A binder for this site on an XRE family transcriptional regulator from Bacteroidota faces a problem of mixed charge. The largely helical surface sets arginines beside acidic side chains, with a few leucines and a tyrosine offering nonpolar contact. Any charged group on the binder must reach a partner and repay the cost of shedding water while avoiding neighbors of like charge.

Target: MGRKPNYKDEEGLKAFGKRLRELRLEKGVTQESLAYSTDLALSQIGRIERGEIGASISFVFLFASTLGVEPKDFFDFKKESVQK

Starting minibinder: MSEREEELKAYSELREFFRKQGYEDEEFDDIMEDIFTVFEIIGKKSKRFEYKGPPYSLEFRRDENGDLVYVKITLNGKESPISYKGLKNLFNQ

The predicted pose of the binder on its target:
């Protein structure tokens, strides 16, 4: 693999964060409850849901177990191909 | 009760205050993000701040050392029932 410029995957982070928020709300879980269960700061939950920061893959698994969903459910979206 | 537990409890009580006024959790989440942004940007430069607009009113004051001494959130003319200590912990981060 050759070196690529550091590409910010803002579209992917926003899509993930949107799914996290949707699934959390569907399960009736508040942001503060999710923060408590995951030991993340309350502000971090909000930023992840808005796609402002990413979550580590370990936290993706923790979100899934906490919400009672499958990890793949956070990626149940179509990301548009990069087009020039 | 730890500072973290007091902070999360105060946040949950504020959510319930909004729920009783008919706000959905997603609306509350959005409003709180706006308020945090106000504190991060505007609060640093002013000893007093007041915003009176829909959907909420926000007032705060700082002493000469820059410490918050007063925070009030009002929704539909009703003041938040949460103690100033709980609210100050939320907004001093």
């Amino acid at each position: 693999m050759g070196r690529k410029p550091n590409y910010k995957d803002e579209e992917g982070l926003k899509a993930f964060g949107k799914r996290l928020r949707e699934l959390r709300l569907e399960k009736g879980v508040t942001q503060e409850s999710l923060a408590y269960s995951t030991d993340l700061a309350l502000s971090q939950i909000g930023r992840i849901e808005r796609g402002e920061i990413g979550a580590s893959i370990s936290f993706v698994f923790l979100f899934a177990s906490t919400l009672g969903v499958e990890p793949k459910d956070f990626f149940d979206f179509k990301k548009e191909s990069v087009q020039k | 009760m730890s500072e973290r537990e007091e902070e999360l409890k105060a946040y949950s009580e504020l959510r319930e205050f909004f729920r009783k006024q008919g706000y959905e959790d997603e609306e509350f989440d959005d409003i709180m993000e706006d308020i945090f942004t106000v504190f991060e940007i505007i609060g640093k430069k002013s000893k007093r701040f007041e915003y009176k607009g829909p959907p909420y009113s926000l007032e705060f004051r700082r002493d000469e050392n820059g410490d918050l001494v007063y925070v009030k959130i009002t929704l539909n003319g009703k003041e938040s029932p949460i103690s100033y200590k709980g609210l100050k912990n939320l907004f001093n981060q």

The structures, and the effect of each sequence change, are computed rather than measured.

On the starting binder's first helix, Arg4 pairs with target Asp39, while Leu8, Tyr11, Ser12 and Arg15 surround target Glu32. On its second helix, Asp29, Asp30 and Glu33 form salt bridges with target Arg24, Arg21 and Arg50, respectively. All mutations are in the binder, and each mutant is made from and compared with the baseline, the best design up to that point.

## Mutant 1

S12R decreases predicted affinity. Binder Ser12, in the first helix, rests against target Glu32, and the mutant has no reliable binding geometry. Arginine would complement the glutamate's charge, but its bulk may not fit where binder Arg15 already supplies a partner. The baseline is unchanged.

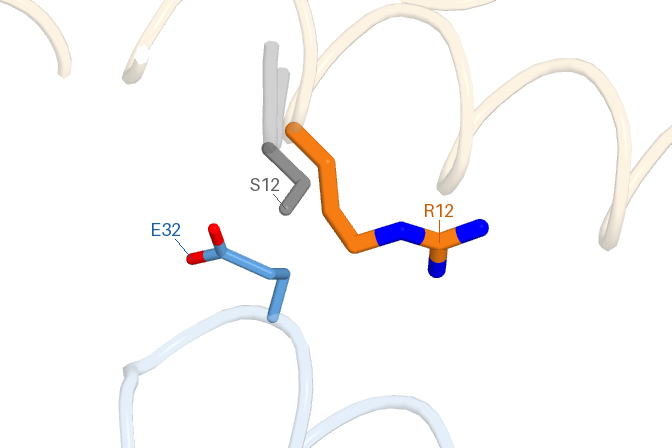
S12R beside target Glu32, with the old side chain in gray, the new one in orange and target residues in blue. Dashes in these pictures mark polar contacts in a single prediction; only those that persist from model to model count as bonds in the text.

## Mutant 2

R4M+Y11F+R19M is predicted to destabilize the complex and is discarded. Binder Arg4 bridges to target Asp39 and hydrogen-bonds to the backbone of target Ala35 and Leu40, interactions that methionine cannot reproduce. Binder Tyr11, against target Glu32 and Leu42, loses its hydroxyl, and binder Arg19 only grazes target Thr30. The mutant cannot be placed confidently. Losing Arg4 is a plausible cause, but it is not isolated.

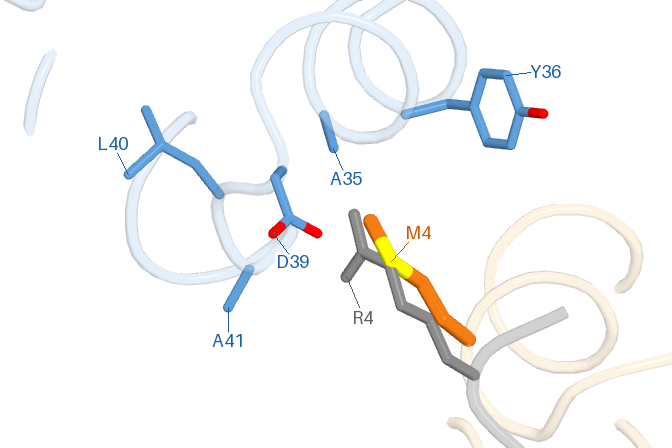
R4M with target Ala35, Tyr36, Asp39, Leu40 and Ala41.

## Mutant 3

With Y11M+D30W, predicted affinity decreases. Methionine removes the binder ring lying against target Glu32 and Leu42, while tryptophan replaces the second-helix carboxylate that pairs with target Arg21. Either loss could account for the uncertain docking, and neither mutation is kept.

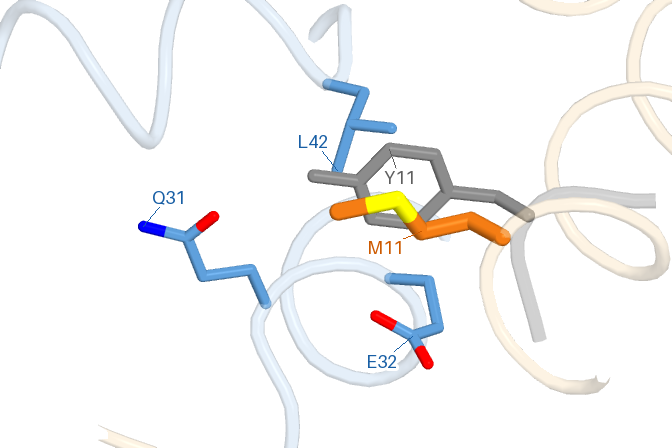
Y11M with target Gln31, Glu32 and Leu42.

## Mutant 4

E33D produces a large increase in predicted affinity. Binder Glu33, in the second helix, lies against target Arg50 and forms a salt bridge with it. Aspartate preserves both contacts and adds a bridge to target Arg21. Shortening the side chain by one methylene appears to position the charge between the two arginines, with less flexibility to surrender on binding. The gain comes despite binder Glu40 now lying near the like-charged target Glu52. This mutant becomes the baseline.

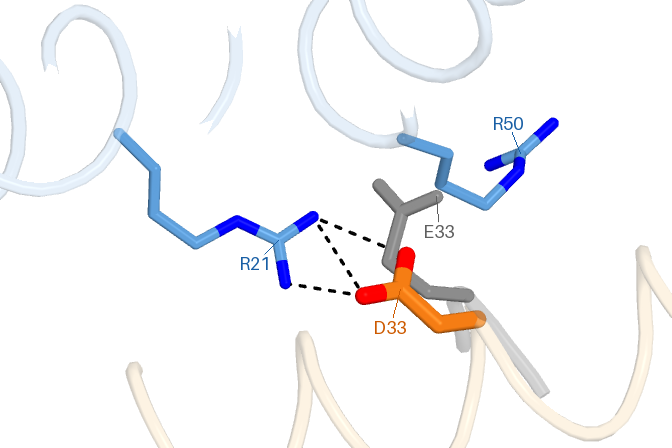
E33D with target Arg21 and Arg50, the old binder superimposed on the new pose.

## Mutant 5

D29N+F36W+L90I is predicted to destabilize the complex severely. Asparagine keeps the shape of binder Asp29, which touches target Gln31, but lacks the charge for its bridge to target Arg24. Binder Phe36 and Leu90 make only marginal contact with target Arg50 and Leu42, respectively. No dependable pose emerges. Neutralizing Asp29 is a likely contributor, although the larger ring or altered branching could also interfere. The baseline stands.

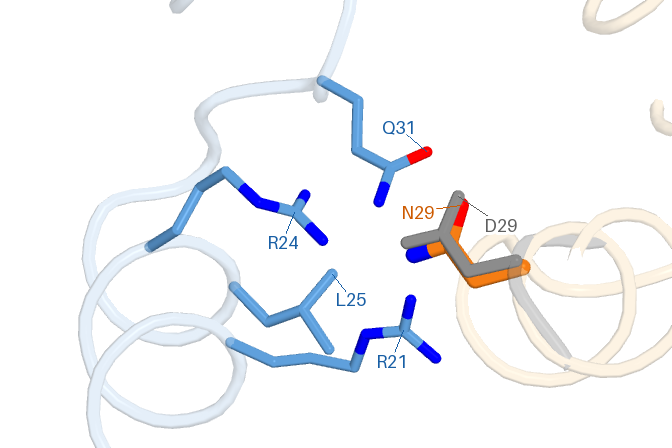
D29N with target Arg21, Arg24, Leu25 and Gln31, the mutant superimposed on the baseline pose.

## Mutant 6

Predicted affinity decreases sharply for R15E+E26D, which is set aside. Binder Arg15 lies against target Thr30 and forms a salt bridge with target Glu32, so reversing its charge would turn attraction into repulsion. Shortening binder Glu26 may also withdraw it from target Leu25. With the mutant's placement unresolved, both explanations remain inferences.

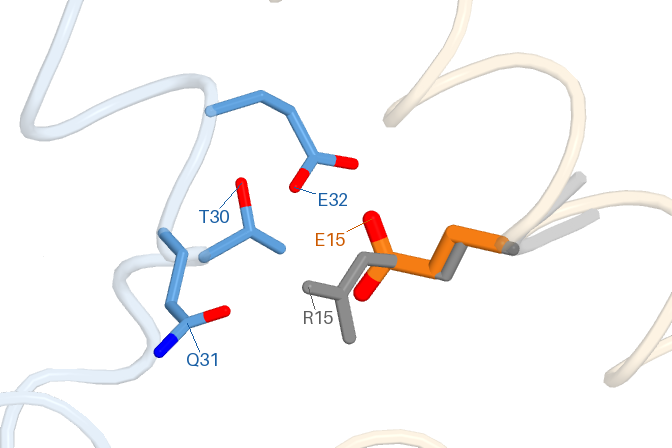
R15E with target Thr30, Gln31 and Glu32, the mutant superimposed on the baseline pose.

## Mutant 7

E27Q leaves predicted affinity essentially unchanged. This second-helix position makes no persistent target contact as either glutamate or glutamine, so its charge seems to contribute little despite the interface acids nearby in the sequence. The baseline retains Glu27.

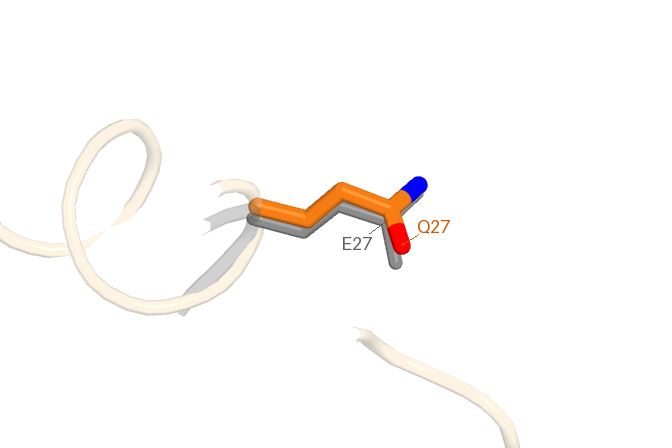
E27Q, with no target residue close enough to be drawn.

## Mutant 8

For R15K+E26Y+F36M, the prediction is a strongly destabilized complex. Lysine preserves the charge of binder Arg15 but lacks the flat guanidinium group that can offer target Glu32 paired hydrogen bonds. Tyrosine adds bulk beside target Leu25, and methionine removes a ring at the edge of target Arg50. The docking is uncertain and the causes cannot be separated, so none of the three is adopted.

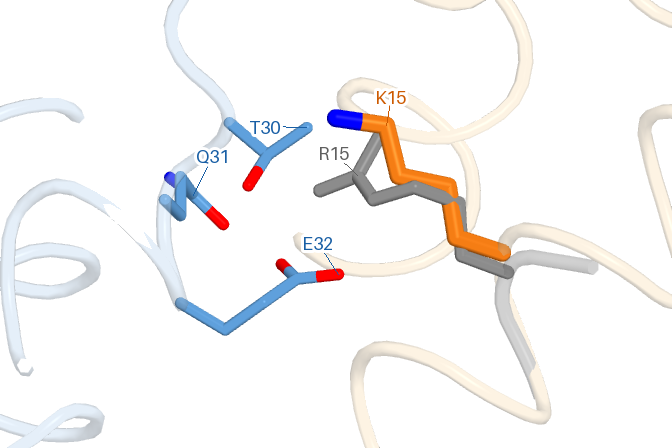
R15K with target Thr30, Gln31 and Glu32, the mutant superimposed on the baseline pose.

## Mutant 9

S12T+D30Y+D33E causes a large decrease in predicted affinity and is dropped. Both binder carboxylates that bridge to target Arg21 are altered: Asp30 loses its charge, and Asp33 reverts to the glutamate that previously reached only target Arg50. Threonine also adds a methyl group beside target Glu32. No convincing pose remains, plausibly because Arg21 is left without a partner.

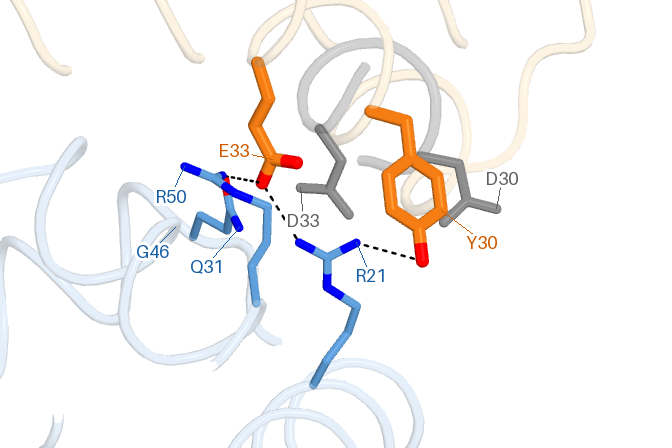
D33E and D30Y with target Arg21, Gln31, Gly46 and Arg50.

## Mutant 10

E7Q+L8M+D25E is predicted to destabilize the complex greatly. Binder Leu8 fits against target Glu32, Tyr36 and Leu42, and the unbranched, more flexible methionine may fill that space less well. Binder Glu7 only brushes target Leu42, as binder Asp25 does target Leu25 and Thr30. The mutant has no trustworthy pose, and the contacts do not readily explain so large an effect from such conservative changes. The baseline is retained.

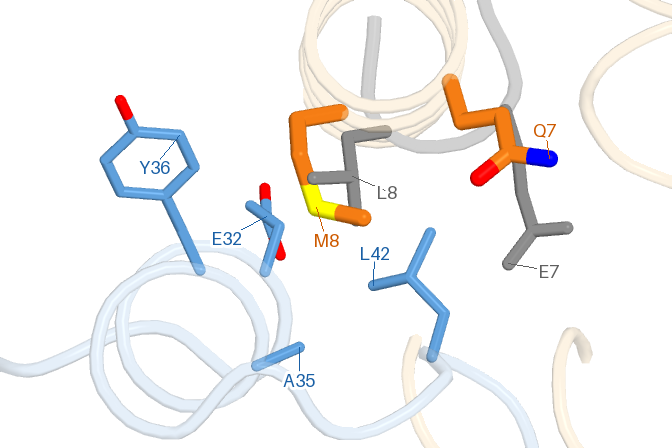
L8M and E7Q with target Glu32, Ala35, Tyr36 and Leu42.

## Mutant 11

On its own, Y11E decreases predicted affinity. In the baseline, binder Tyr11 lies against target Glu32 and Leu42 and hydrogen-bonds to target Gln31. Glutamate makes no lasting contact, and the binder adopts a different pose. A carboxylate probably suits neither the neighboring acid nor the nonpolar leucine, and it offers less packing surface than the ring. Tyr11 stays.

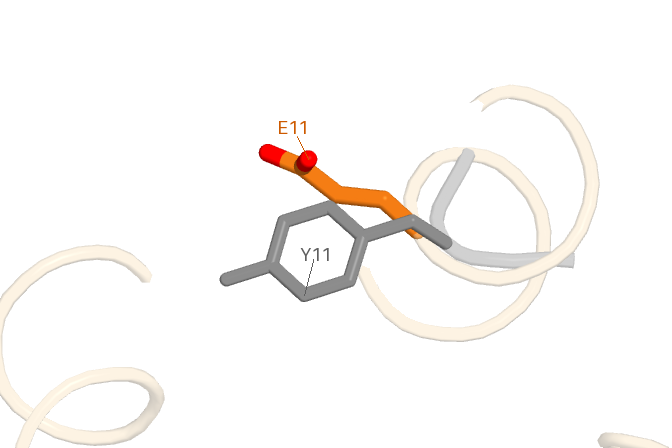
Y11E, with the old binder superimposed on the new pose and no target residue close enough to be drawn.

## Mutant 12

R48S+P54K increases predicted affinity. The positions lie in the binder's first and second strands, and neither contacts the target consistently before or after mutation. Binder Glu40 is no longer close to target Glu52, which may relieve some repulsion, but no direct contact explains the gain. Both mutations enter the baseline.

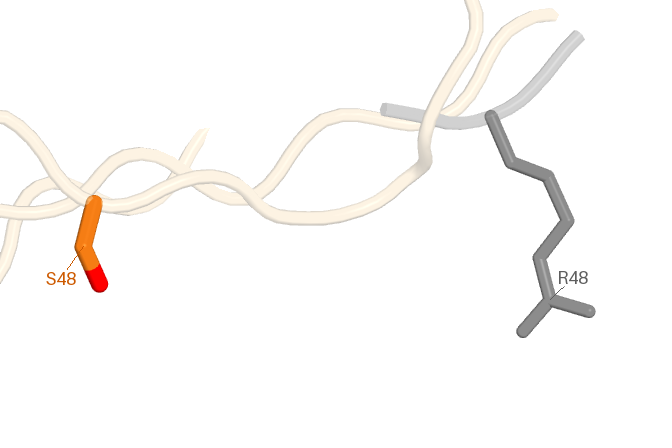
R48S, with the old binder superimposed on the new pose and no target residue close enough to be drawn.

## Mutant 13

T37E+L68I is predicted to stabilize the complex. Neither binder position 37, in the second helix, nor position 68, in a loop, holds a steady target contact in either form. The one new feature, binder Asp29 approaching target Glu49, should be repulsive, so the contacts leave the improvement unexplained. The pair is carried forward.

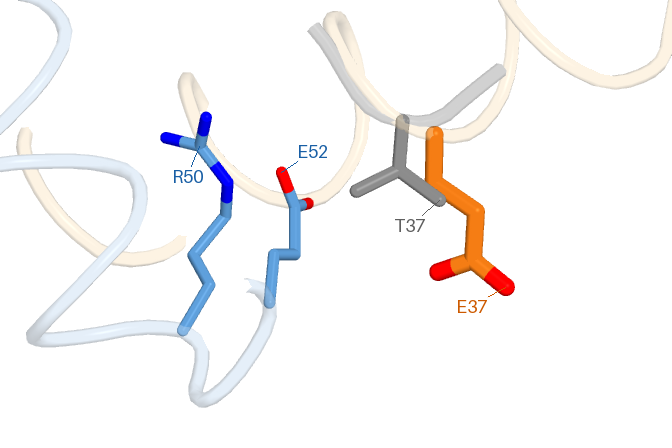
T37E with target Arg50 and Glu52.

## Mutant 14

Predicted affinity decreases with E7Q+Y11A+D34K. Binder Ala11 still touches target Glu32 but cannot reach target Leu42, and Gln7 only skims that leucine, where Glu7 lay firmly against it. Position 34 stays out of contact. Binder Ser12 and Arg15 also lose their packing against Glu32, suggesting a looser first helix, although binder Asp29 moves clear of target Glu49. The mutant is not retained.

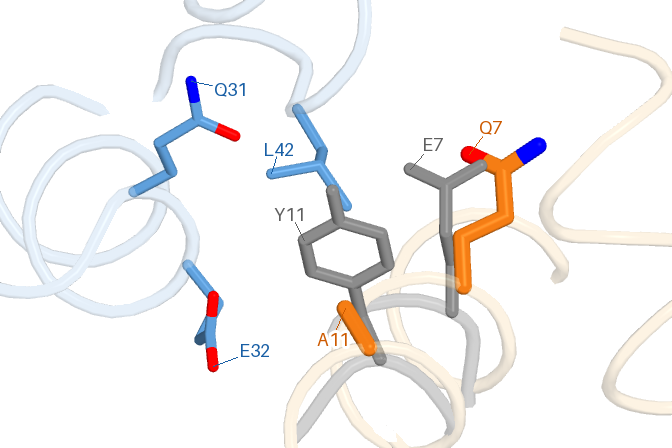
Y11A and E7Q with target Gln31, Glu32 and Leu42.

## Mutant 15

R4P+D33E+Q93N brings a steep decrease in predicted affinity. Proline cannot make binder Arg4's bonds to target Asp39 and the nearby backbone, and it may distort the helix. Glu33 gives up the side-chain length that reached both target Arg21 and Arg50. Asparagine shortens the binder's terminal Gln93, which touches target Ser43 and Arg47 and hydrogen-bonds to the latter through its backbone. With three contact points altered, the pose is undefined and no single cause can be assigned. The baseline holds.

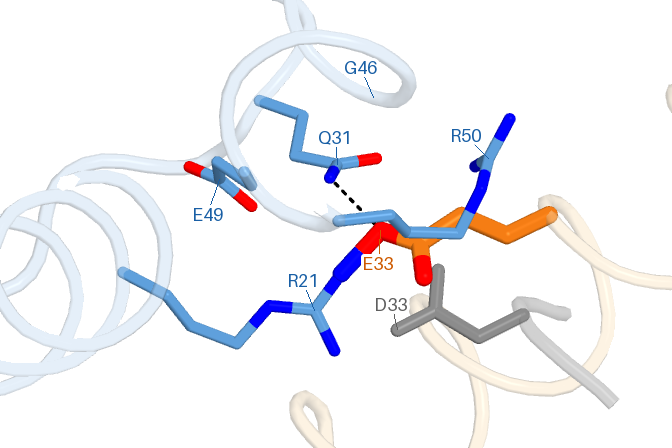
D33E with target Arg21, Gln31, Gly46, Glu49 and Arg50.

## Mutant 16

Y11A+K44P is predicted to destabilize the complex and is not adopted. Binder Ala11 again keeps target Glu32 but loses target Leu42. As in mutant 14, binder Ser12 leaves Glu32 and binder Asp29 moves away from target Glu49. Loop position 44 has no steady contact as lysine or proline, so the repeated pattern points toward the missing tyrosine ring.

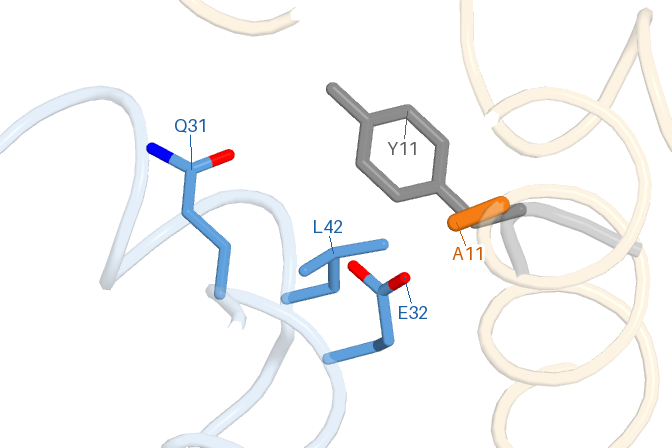
Y11A with target Gln31, Glu32 and Leu42.

## Mutant 17

With E26Y+D29Q, the complex is predicted to be far less stable. Binder Tyr26 makes only glancing contact with target Leu25, against which Glu26 packed. Binder Gln29 hydrogen-bonds to target Arg24 and Gln31 and escapes repulsion from target Glu49, but it forfeits the Arg24 salt bridge and contact with target Arg21.

Elsewhere, binder Tyr11 gains a hydrogen bond to target Gln31, binder Arg4 and Arg15 lose some packing, and the bridge from binder Asp30 to target Arg21 breaks. Neutral hydrogen bonds apparently do not compensate for these losses. Both mutations are discarded.

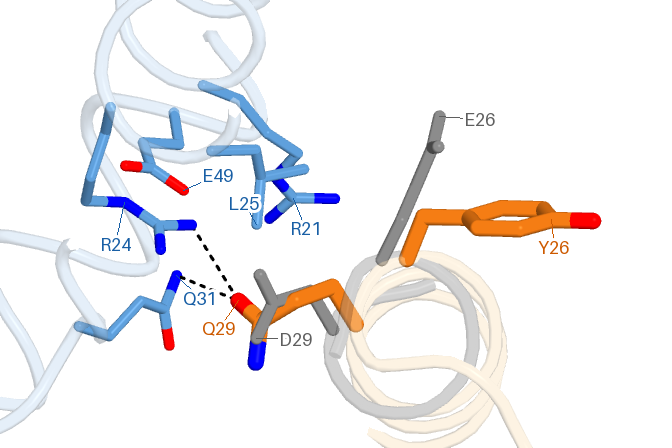
D29Q and E26Y with target Arg21, Arg24, Leu25, Gln31 and Glu49.

## Mutant 18

I41K+K44P+K47S increases predicted affinity. Binder positions 41 and 44 lie in a loop and position 47 in the first strand, all without stable target contacts before or after. An effect on the binder's own conformation is possible, but the interface offers no explanation. K44P is evidently tolerated in this setting, which supports attributing the decrease in mutant 16 to Y11A. All three join the baseline.

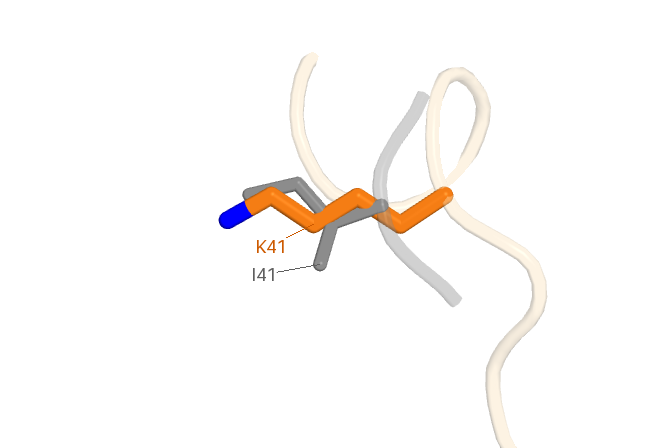
I41K, with no target residue close enough to be drawn.

## Mutant 19

E40D has no appreciable effect on predicted affinity. In the current baseline, binder Glu40 in the second helix is again near target Glu52. The shorter aspartate withdraws from it without forming another contact, suggesting that this repulsion costs little. Glu40 is kept.

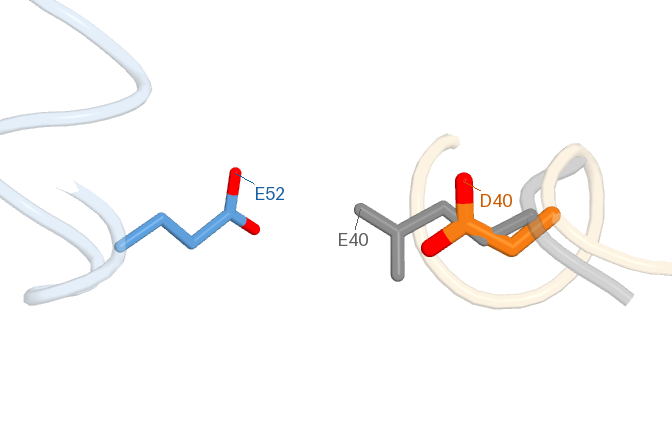
E40D with target Glu52.

## Final design and site requirements

The best design is mutant 18, which carries E33D+T37E+I41K+K44P+K47S+R48S+P54K+L68I. Its interface is modelled with confidence, and its predicted affinity is far higher than that of the starting design.

Final sequence: MSEREEELKAYSELREFFRKQGYEDEEFDDIMDDIFEVFEKIGPKSSSFEYKGKPYSLEFRRDENGDIVYVKITLNGKESPISYKGLKNLFNQ

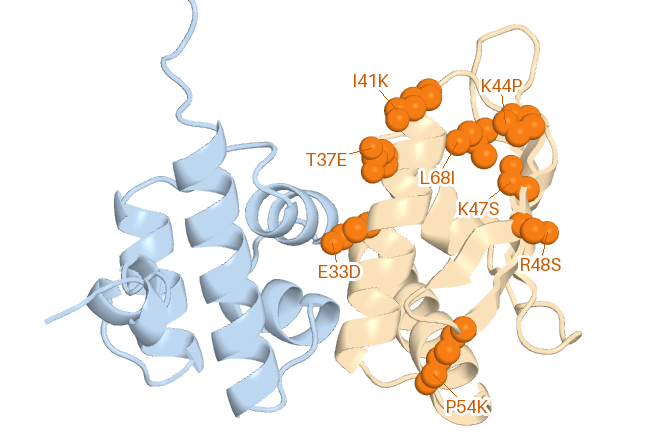
The final complex, with the target in pale blue, the binder in pale orange and side chains that differ from the start as orange spheres.

The predictions favor an acidic second helix facing the target's arginines. Binder Asp29 pairs with target Arg24, Asp30 with Arg21, and Asp33 with both Arg21 and Arg50. The evidence is clearest at position 33, where aspartate alone brings a large predicted gain over glutamate. Binder Glu26 and Phe36 flank these bridges, against target Leu25 and Arg50.

On the first helix, the favored pattern combines positive charge with close packing. Binder Arg4 engages target Asp39 and the adjacent backbone, and binder Arg15 pairs with target Glu32. Between them, Leu8 and the aromatic Tyr11 cover target Glu32 and Leu42, with a small serine at position 12. Binder Glu7, Leu90 and Gln93 extend the contact across target Leu42, Ser43 and Arg47.

The predictions argue against an acid or a truncated side chain at binder position 11, arginine at position 12 and a longer acid at position 33. They also disfavor removing the salt-bridging charges or replacing Arg15 with lysine, although those changes appear only in combinations. Positions outside the interface leave room for predicted gains, provided that this charge pairing and packing are preserved.